# Recognition of a Mixed Charged and Greasy Surface on an ADP-Ribosylglycohydrolase Family Protein

The target is an ADP-ribosylglycohydrolase family protein from Epsilonproteobacteria, and the binder is a minibinder of 69 residues. The site poses a mixed chemical problem. Lysines and arginines lie among leucine, tyrosine and methionine side chains, with a few acidic residues at the edge and a polar loop alongside. A binder must therefore bury greasy surface without stranding charge. All structures and binding effects described here are computed; none has been measured.

Target sequence: MEIKNRYKGSMLGLAVGDALGAPVEFTTKDSFEKIEHYRRGGKFNVEIGEYTDDTSLALCLAQSLIDRNGSDQKDQLSKYLKWFEEGYMSANGRSIGCGKVTLRALYRYMSQDCSECGNSRLTKGAGNGSLMRIAPVALFYANDMKLAMKMAKESSLTTHGLPICSDACIYMTGLIVGAIEGKSKDELLSVDYAKTLFDYVENYTFHEEVVALAQGDYKNKSRDEIEAKGYVINTLESALWAFYNTSTFDDGLILVVNLGNDADTVGAVYGQLAGAYYGDDAIAIEYKDGLMKREFIEELAEKLLRGSL

Starting binder sequence: SRSPFEGRPVTPAEAEERRENLAYGLSQMNASPEERIALLKQIIATQKFPELKKAFEELLRELEAELRR

In the starting model, three binder helices and their connecting loops cover the site. Helix 1 meets the target's E85 and Y107, helix 2 runs over K100, L103, R104 and Y107, and helix 3 adds L52 and F56 against M110 and Y107. The N-terminal loop reaches K74, Y109 and M110. Each mutant below is compared with the parent sequence, meaning the best design up to that point.

## 1. R18Y

Binder residue R18, on helix 1, forms a salt bridge with the target's E85 and also rests against M110. The replacement is tyrosine. This mutant is much less likely to bind, by the model, and the parent sequence stands. No reliable placement emerges for Y18, so its contacts cannot be read. A likely reason is charge: tyrosine is neutral and cannot replace the salt bridge to E85.

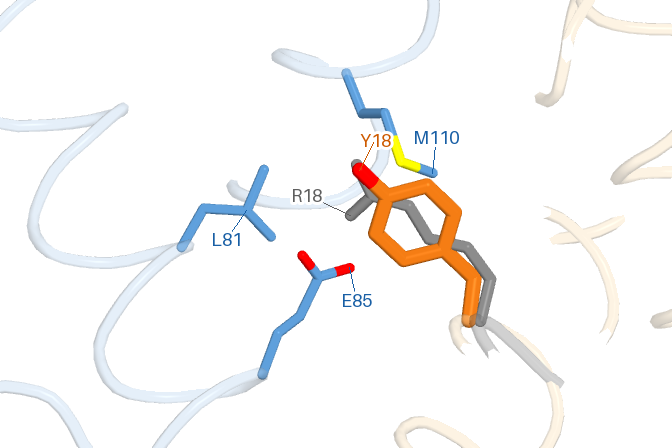
Close-up of R18Y laid onto the earlier design's pose, with the old side chain in gray, the new one in orange and target residues L81, E85 and M110 in blue. Each close-up shows one of several predicted models, with close polar atoms joined by dashes; the discussion ignores those that don't recur across predictions.

## 2. M29W

M29 sits in the loop after helix 1, against C98, K100 and L103 of the target. Here it becomes tryptophan. By the model, the mutant is less likely to bind, and the parent sequence is kept. W29 hydrogen-bonds to the backbone of C98 and still meets K100, but contact with L103 goes. Elsewhere, the bonds from N21 to E85 and N30 to K43 disappear, as does the E35–K100 salt bridge, while T46 gains a backbone bond to Q112. Tryptophan's bulk probably costs more in the surroundings than its new bond returns.

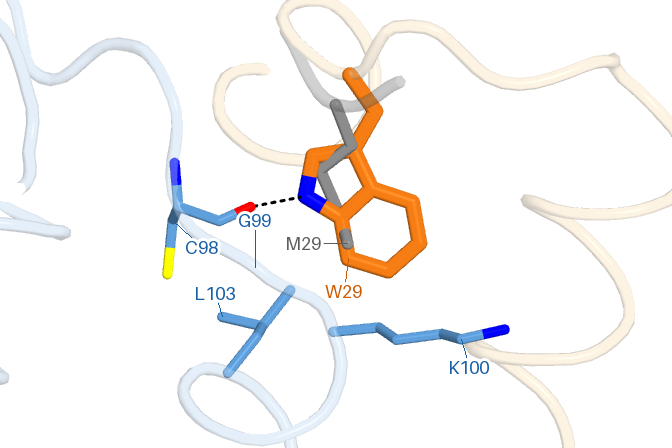
Close-up of M29W with target residues C98, G99, K100 and L103.

## 3. Y24W and E35W

Two replacements come together. Y24, on helix 1, lies at the margin near R94 and S95; E35, on helix 2, forms a salt bridge with K100. Both become tryptophan. The model rates the double mutant much less likely to bind, so neither change is retained. It gives no trustworthy position for either new side chain. Losing the negative charge opposite K100 may contribute, but the pair cannot show which replacement does the damage.

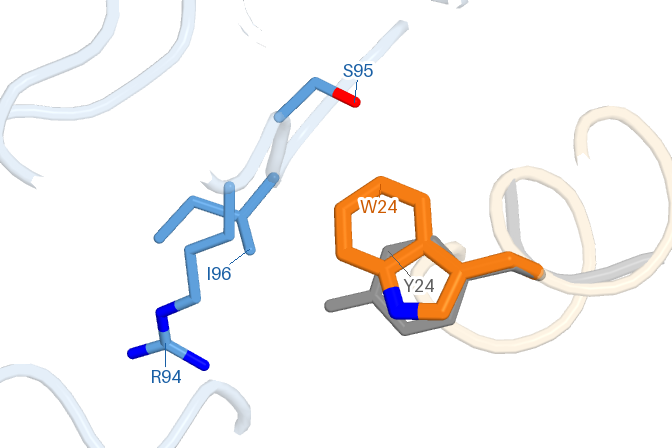
Close-up of Y24W laid onto the earlier design's pose, with target residues R94, S95 and I96.

## 4. R2V

R2, in the N-terminal loop, hydrogen-bonds through its backbone to Y109. Valine takes its place. Binding becomes much less likely, by the model, and R2 stays. V2 loses the bond to Y109 and only grazes S78, while N21 no longer bonds to the backbone of E85. Because R2 makes its listed bond through the backbone, the lost side chain does not directly explain the result; the smaller, uncharged valine may simply hold this loop less well.

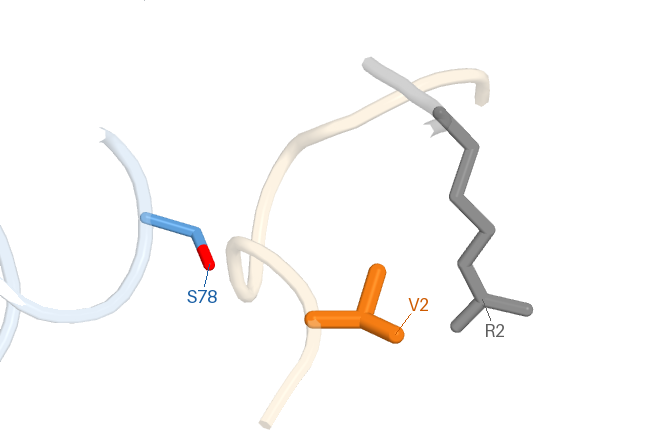
Close-up of R2V, with the old binder laid onto the new pose and target residue S78.

## 5. S3P and T46N

This mutant also carries two replacements. S3, in the N-terminal loop, lies near D113 with little contact, and T46, at the end of helix 2, makes similarly slight contact with S111 and Q112. They become proline and asparagine. The double mutant is more likely to bind, by the model, and both replacements pass into the parent sequence. P3 now rests on M110 and D113, while N46 forms a backbone hydrogen bond to S111. N30 gains F44 and L39 gains R104, though F5 loses M110, and the bonds from N21 to E85 and Q47 to S111 are lost. Proline's greasier surface plausibly suits M110, but the gain belongs to the pair and cannot be divided.

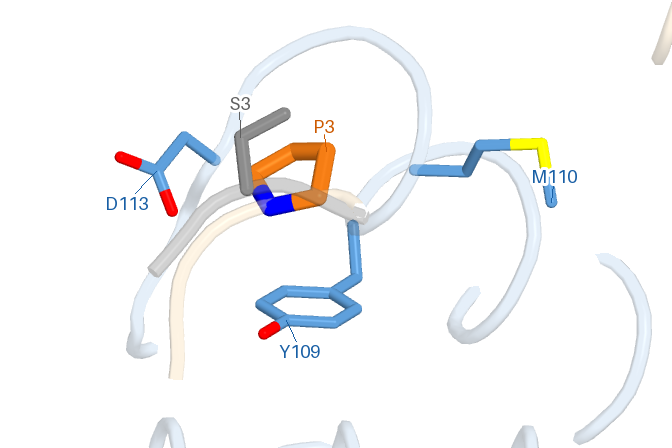
Close-up of S3P with target residues Y109, M110 and D113.

## 6. F49R

F49 occupies the loop before helix 3, at the fringe of M110 and S111. Its replacement is arginine. The parent sequence remains ahead: this mutant is much less likely to bind, by the model. R49 has no dependable modelled position. Exchanging a greasy aromatic ring for a positive charge beside M110 is a plausible cause, although the slight original contact does not explain so large a loss.

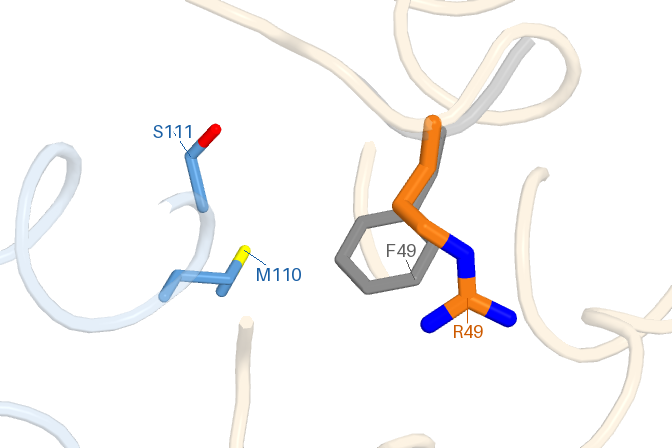
Close-up of F49R laid onto the earlier design's pose, with target residues M110 and S111.

## 7. L39M

L39, on helix 2, lies across K100, L103 and R104. Methionine, also greasy and of similar size, replaces it. Even so, the mutant is much less likely to bind, by the model, and leucine is retained. The placement of M39 is too uncertain to interpret. Methionine is more flexible than leucine, which may matter here, but the contacts offer no clear explanation.

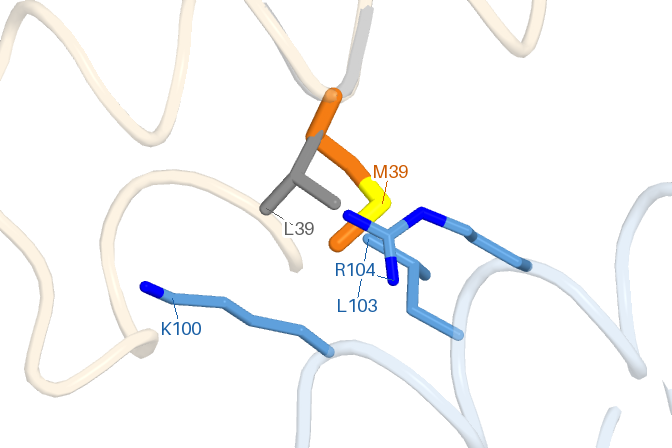
Close-up of L39M laid onto the earlier design's pose, with target residues K100, L103 and R104.

## 8. K48L

K48, in the loop after helix 2, reaches S111 through a backbone hydrogen bond. It is replaced by leucine. By the model, binding becomes more likely, and L48 joins the parent sequence. The backbone bond survives, and the new side chain also lies against Q112. Leucine probably adds packing here without the cost of burying lysine's charge.

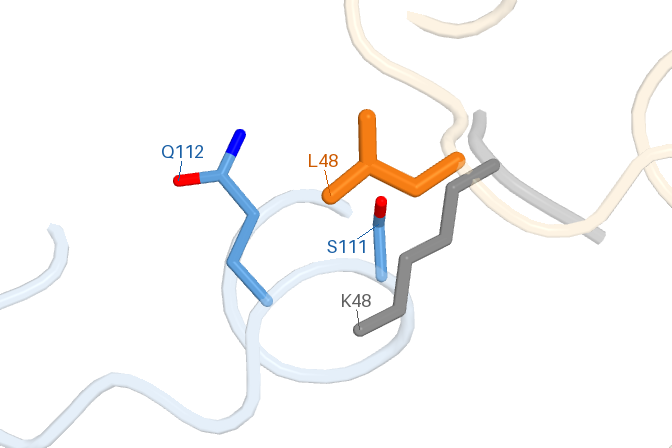
Close-up of K48L with target residues S111 and Q112.

## 9. S1Q and F56L

S1, at the start of the chain, touches K74 and D75; F56, on helix 3, lies against Y107. The replacements are glutamine and leucine, made together. The resulting mutant is less likely to bind, by the model, and the parent sequence is unchanged. Q1 makes only passing contact with D75, S78 and Y109, and L56 has no lasting contact with the target. L22 gains L103, but L48 loses Q112 and L52 loses M110. Losing the aromatic ring opposite Y107 may weaken packing, yet the two replacements cannot be separated.

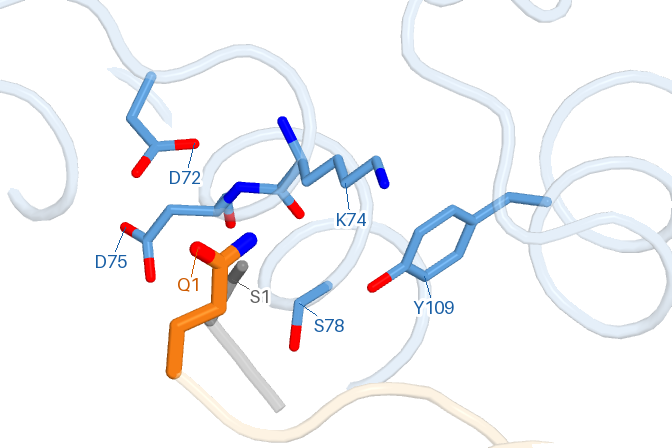
Close-up of S1Q with target residues D72, K74, D75, S78 and Y109.

## 10. Q42Y

On helix 2, Q42 hydrogen-bonds to R104 and lies against it. Tyrosine is substituted. The model finds this mutant much less likely to bind, and Q42 is kept. Y42 turns to Y107 and gives up R104. The disturbance spreads: S1 loses D75, P4 loses Y109, and L48 exchanges its backbone bond to S111 for side-chain packing there. The larger aromatic ring probably fits poorly where a slimmer polar chain had served R104.

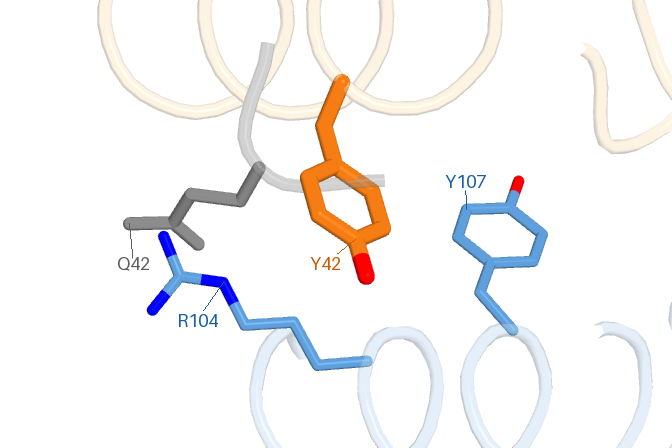
Close-up of Q42Y with target residues R104 and Y107.

## 11. I43W

I43, also on helix 2, packs between L103 and Y107. Tryptophan replaces it. This is another mutant much less likely to bind, by the model, and isoleucine remains. W43 cannot be placed with confidence. Both residues are greasy, so size is the more likely difficulty: tryptophan is much larger than isoleucine.

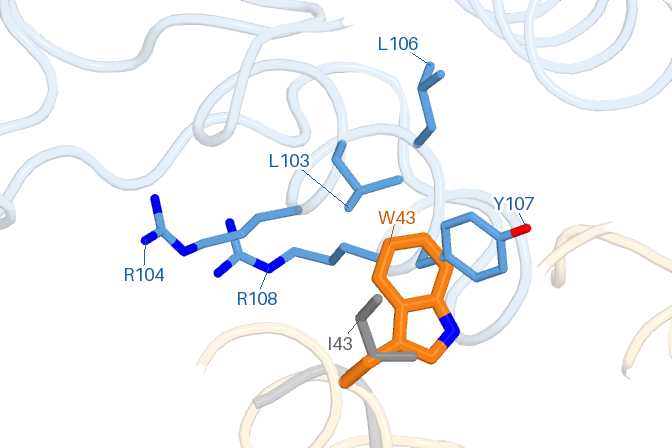
Close-up of I43W laid onto the earlier design's pose, with target residues L103, R104, L106, Y107 and R108.

## 12. E35Y

E35 is tested alone, with tyrosine replacing the glutamate that forms a salt bridge with K100. Much less likely to bind, by the model, this mutant is set aside. The model reaches no firm placement for Y35. The neutral ring cannot supply the negative charge that K100 meets in the parent sequence, which is a plausible reason for the loss.

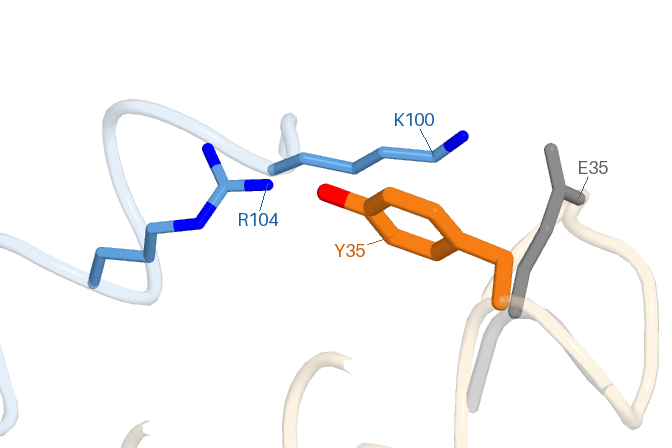
Close-up of E35Y laid onto the earlier design's pose, with target residues K100 and R104.

## 13. Q47N

Q47, in the loop after helix 2, has only slight contact with S111. Asparagine keeps the amide but shortens the side chain. The mutant is nevertheless much less likely to bind, by the model, and Q47 stays. The binder adopts a different pose, in which N47 has no stable target contact. The shorter reach may matter, but Q47's slight contact does not explain the scale of the change.

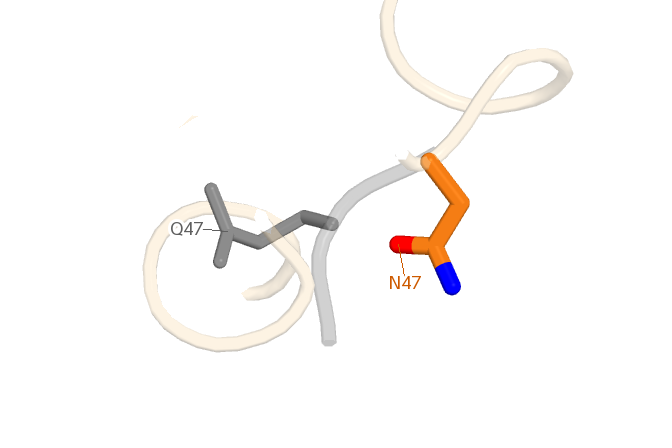
Close-up of Q47N, with the old binder laid onto the new pose and no target residue close enough to be drawn.

## 14. L22K

L22, on helix 1, packs against F84 and Y107. Lysine is the replacement. It makes binding much less likely, by the model, so the parent sequence keeps leucine. K22 has no settled position. Placing a positive charge against two aromatic residues, in place of a greasy side chain, probably sacrifices packing.

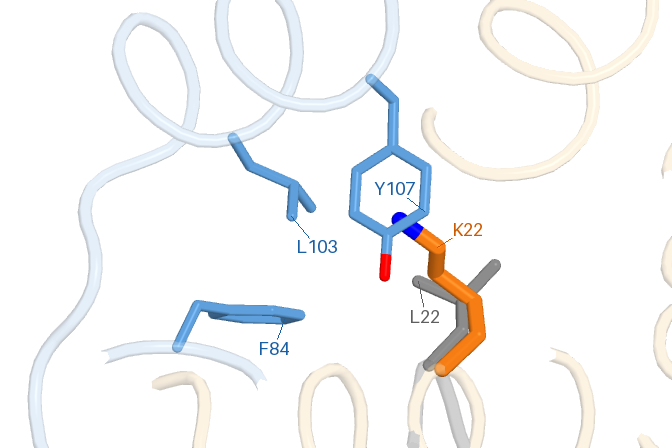
Close-up of L22K laid onto the earlier design's pose, with target residues F84, L103 and Y107.

## 15. R2L and I43V

R2 again offers its backbone hydrogen bond to Y109, and I43 its packing on L103 and Y107. They become leucine and valine together. By the model, this mutant is less likely to bind, and neither replacement is carried forward. L2 has no durable contact, V43 keeps Y107 but loses L103, and L48 loses Q112. Valine is smaller than isoleucine, which could account for the lost packing, but the share of each replacement is unresolved.

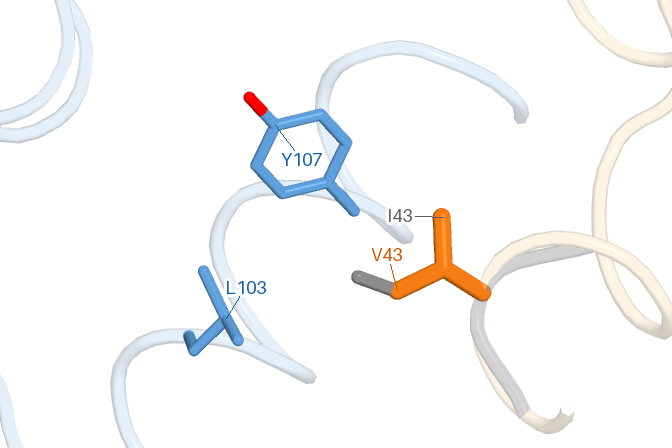
Close-up of I43V with target residues L103 and Y107.

## 16. L39F

L39 still spans K100, L103 and R104. This time phenylalanine takes its place. The mutant is much less likely to bind, by the model, leaving leucine in the parent sequence. F39 lacks a credible placement. Its ring is bulkier than leucine's side chain and may not fit, though the uncertain pose leaves this unproven.

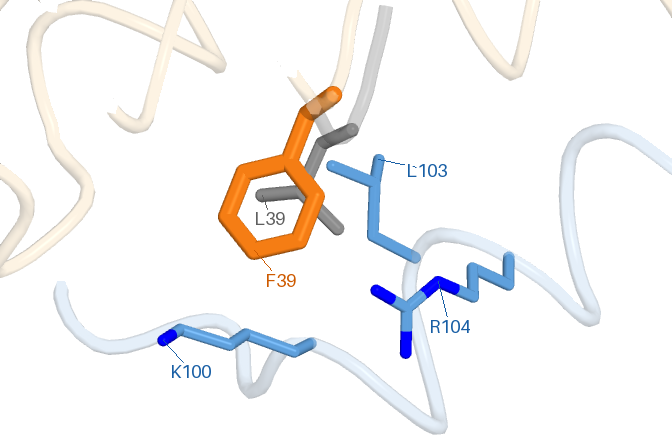
Close-up of L39F with target residues K100, L103 and R104.

## 17. N46D

N46, at the end of helix 2, holds S111 through a backbone hydrogen bond. The replacement, aspartate, is nearly the same size but negatively charged. The mutant is much more likely to bind, by the model, and D46 enters the parent sequence. It forms salt bridges with R104 and R108, and its backbone bond moves to Q112. P4 gains D113, R18 gains a backbone bond to Y107, and L22 exchanges F84 for L103; Q28 loses a backbone bond to G97 and M29 loses C98. The new charge opposite two arginines is the likeliest source of the gain.

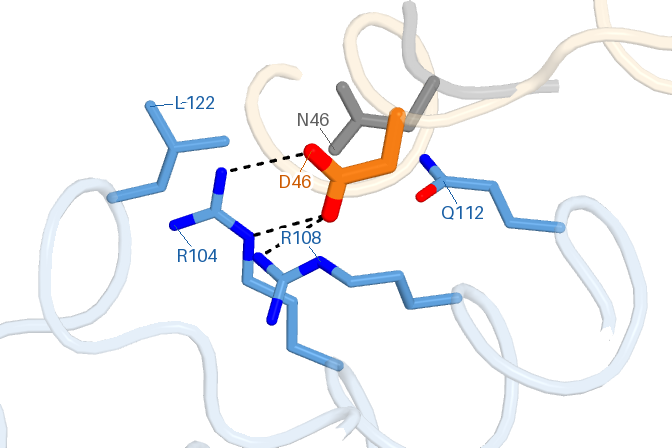
Close-up of N46D with target residues R104, R108, Q112 and L122.

## The best design

The best design overall is this last mutant, which differs from the starting sequence by S3P, T46D and K48L. By the model, it is much more likely to bind than the starting design, and its interface is predicted with confidence.

Final binder sequence: SRPPFEGRPVTPAEAEERRENLAYGLSQMNASPEERIALLKQIIADQLFPELKKAFEELLRELEAELRR

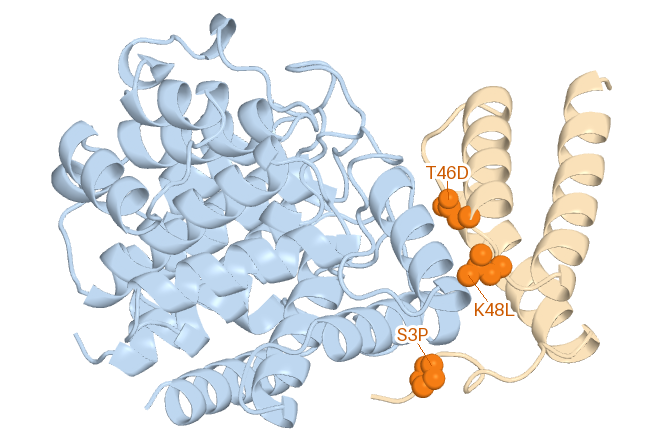
The whole final complex, with the target in pale blue, the binder in pale orange and the side chains that differ from the start as orange spheres.

## What this target wants from a binder

The predictions favor charges matched to the target's own. Binder position 46 calls for an acid facing R104 and R108, position 35 for glutamate facing K100, and position 18 for arginine facing E85. Aromatic replacements at 35 and 18 are disfavored when tested alone.

Between these charges, the predictions favor greasy side chains of fitting size. Leucine suits position 22 against L103 and Y107, where lysine fares badly. Leucine is also preferred at 39, where methionine and phenylalanine both fail to hold a confident pose. Isoleucine suits position 43: tryptophan is strongly disfavored, while the evidence against valine is clouded by R2L. Methionine at 29 is preferred to tryptophan, and phenylalanine at 49 to arginine.

At the polar edge, glutamine is favored at 42 and 47, and leucine at 48 improves on lysine. Arginine at 2 is preferred to valine, though its contacts do not show why. Proline at 3 arrives with a helpful pair, so its own value is uncertain, as are the separate effects of S1Q, F56L and Y24W.

What to avoid, on these predictions, is removing a charge that has a partner, placing a new positive charge on greasy surface, or forcing large rings into helix 2, where even modest changes of shape can unsettle the modelled pose.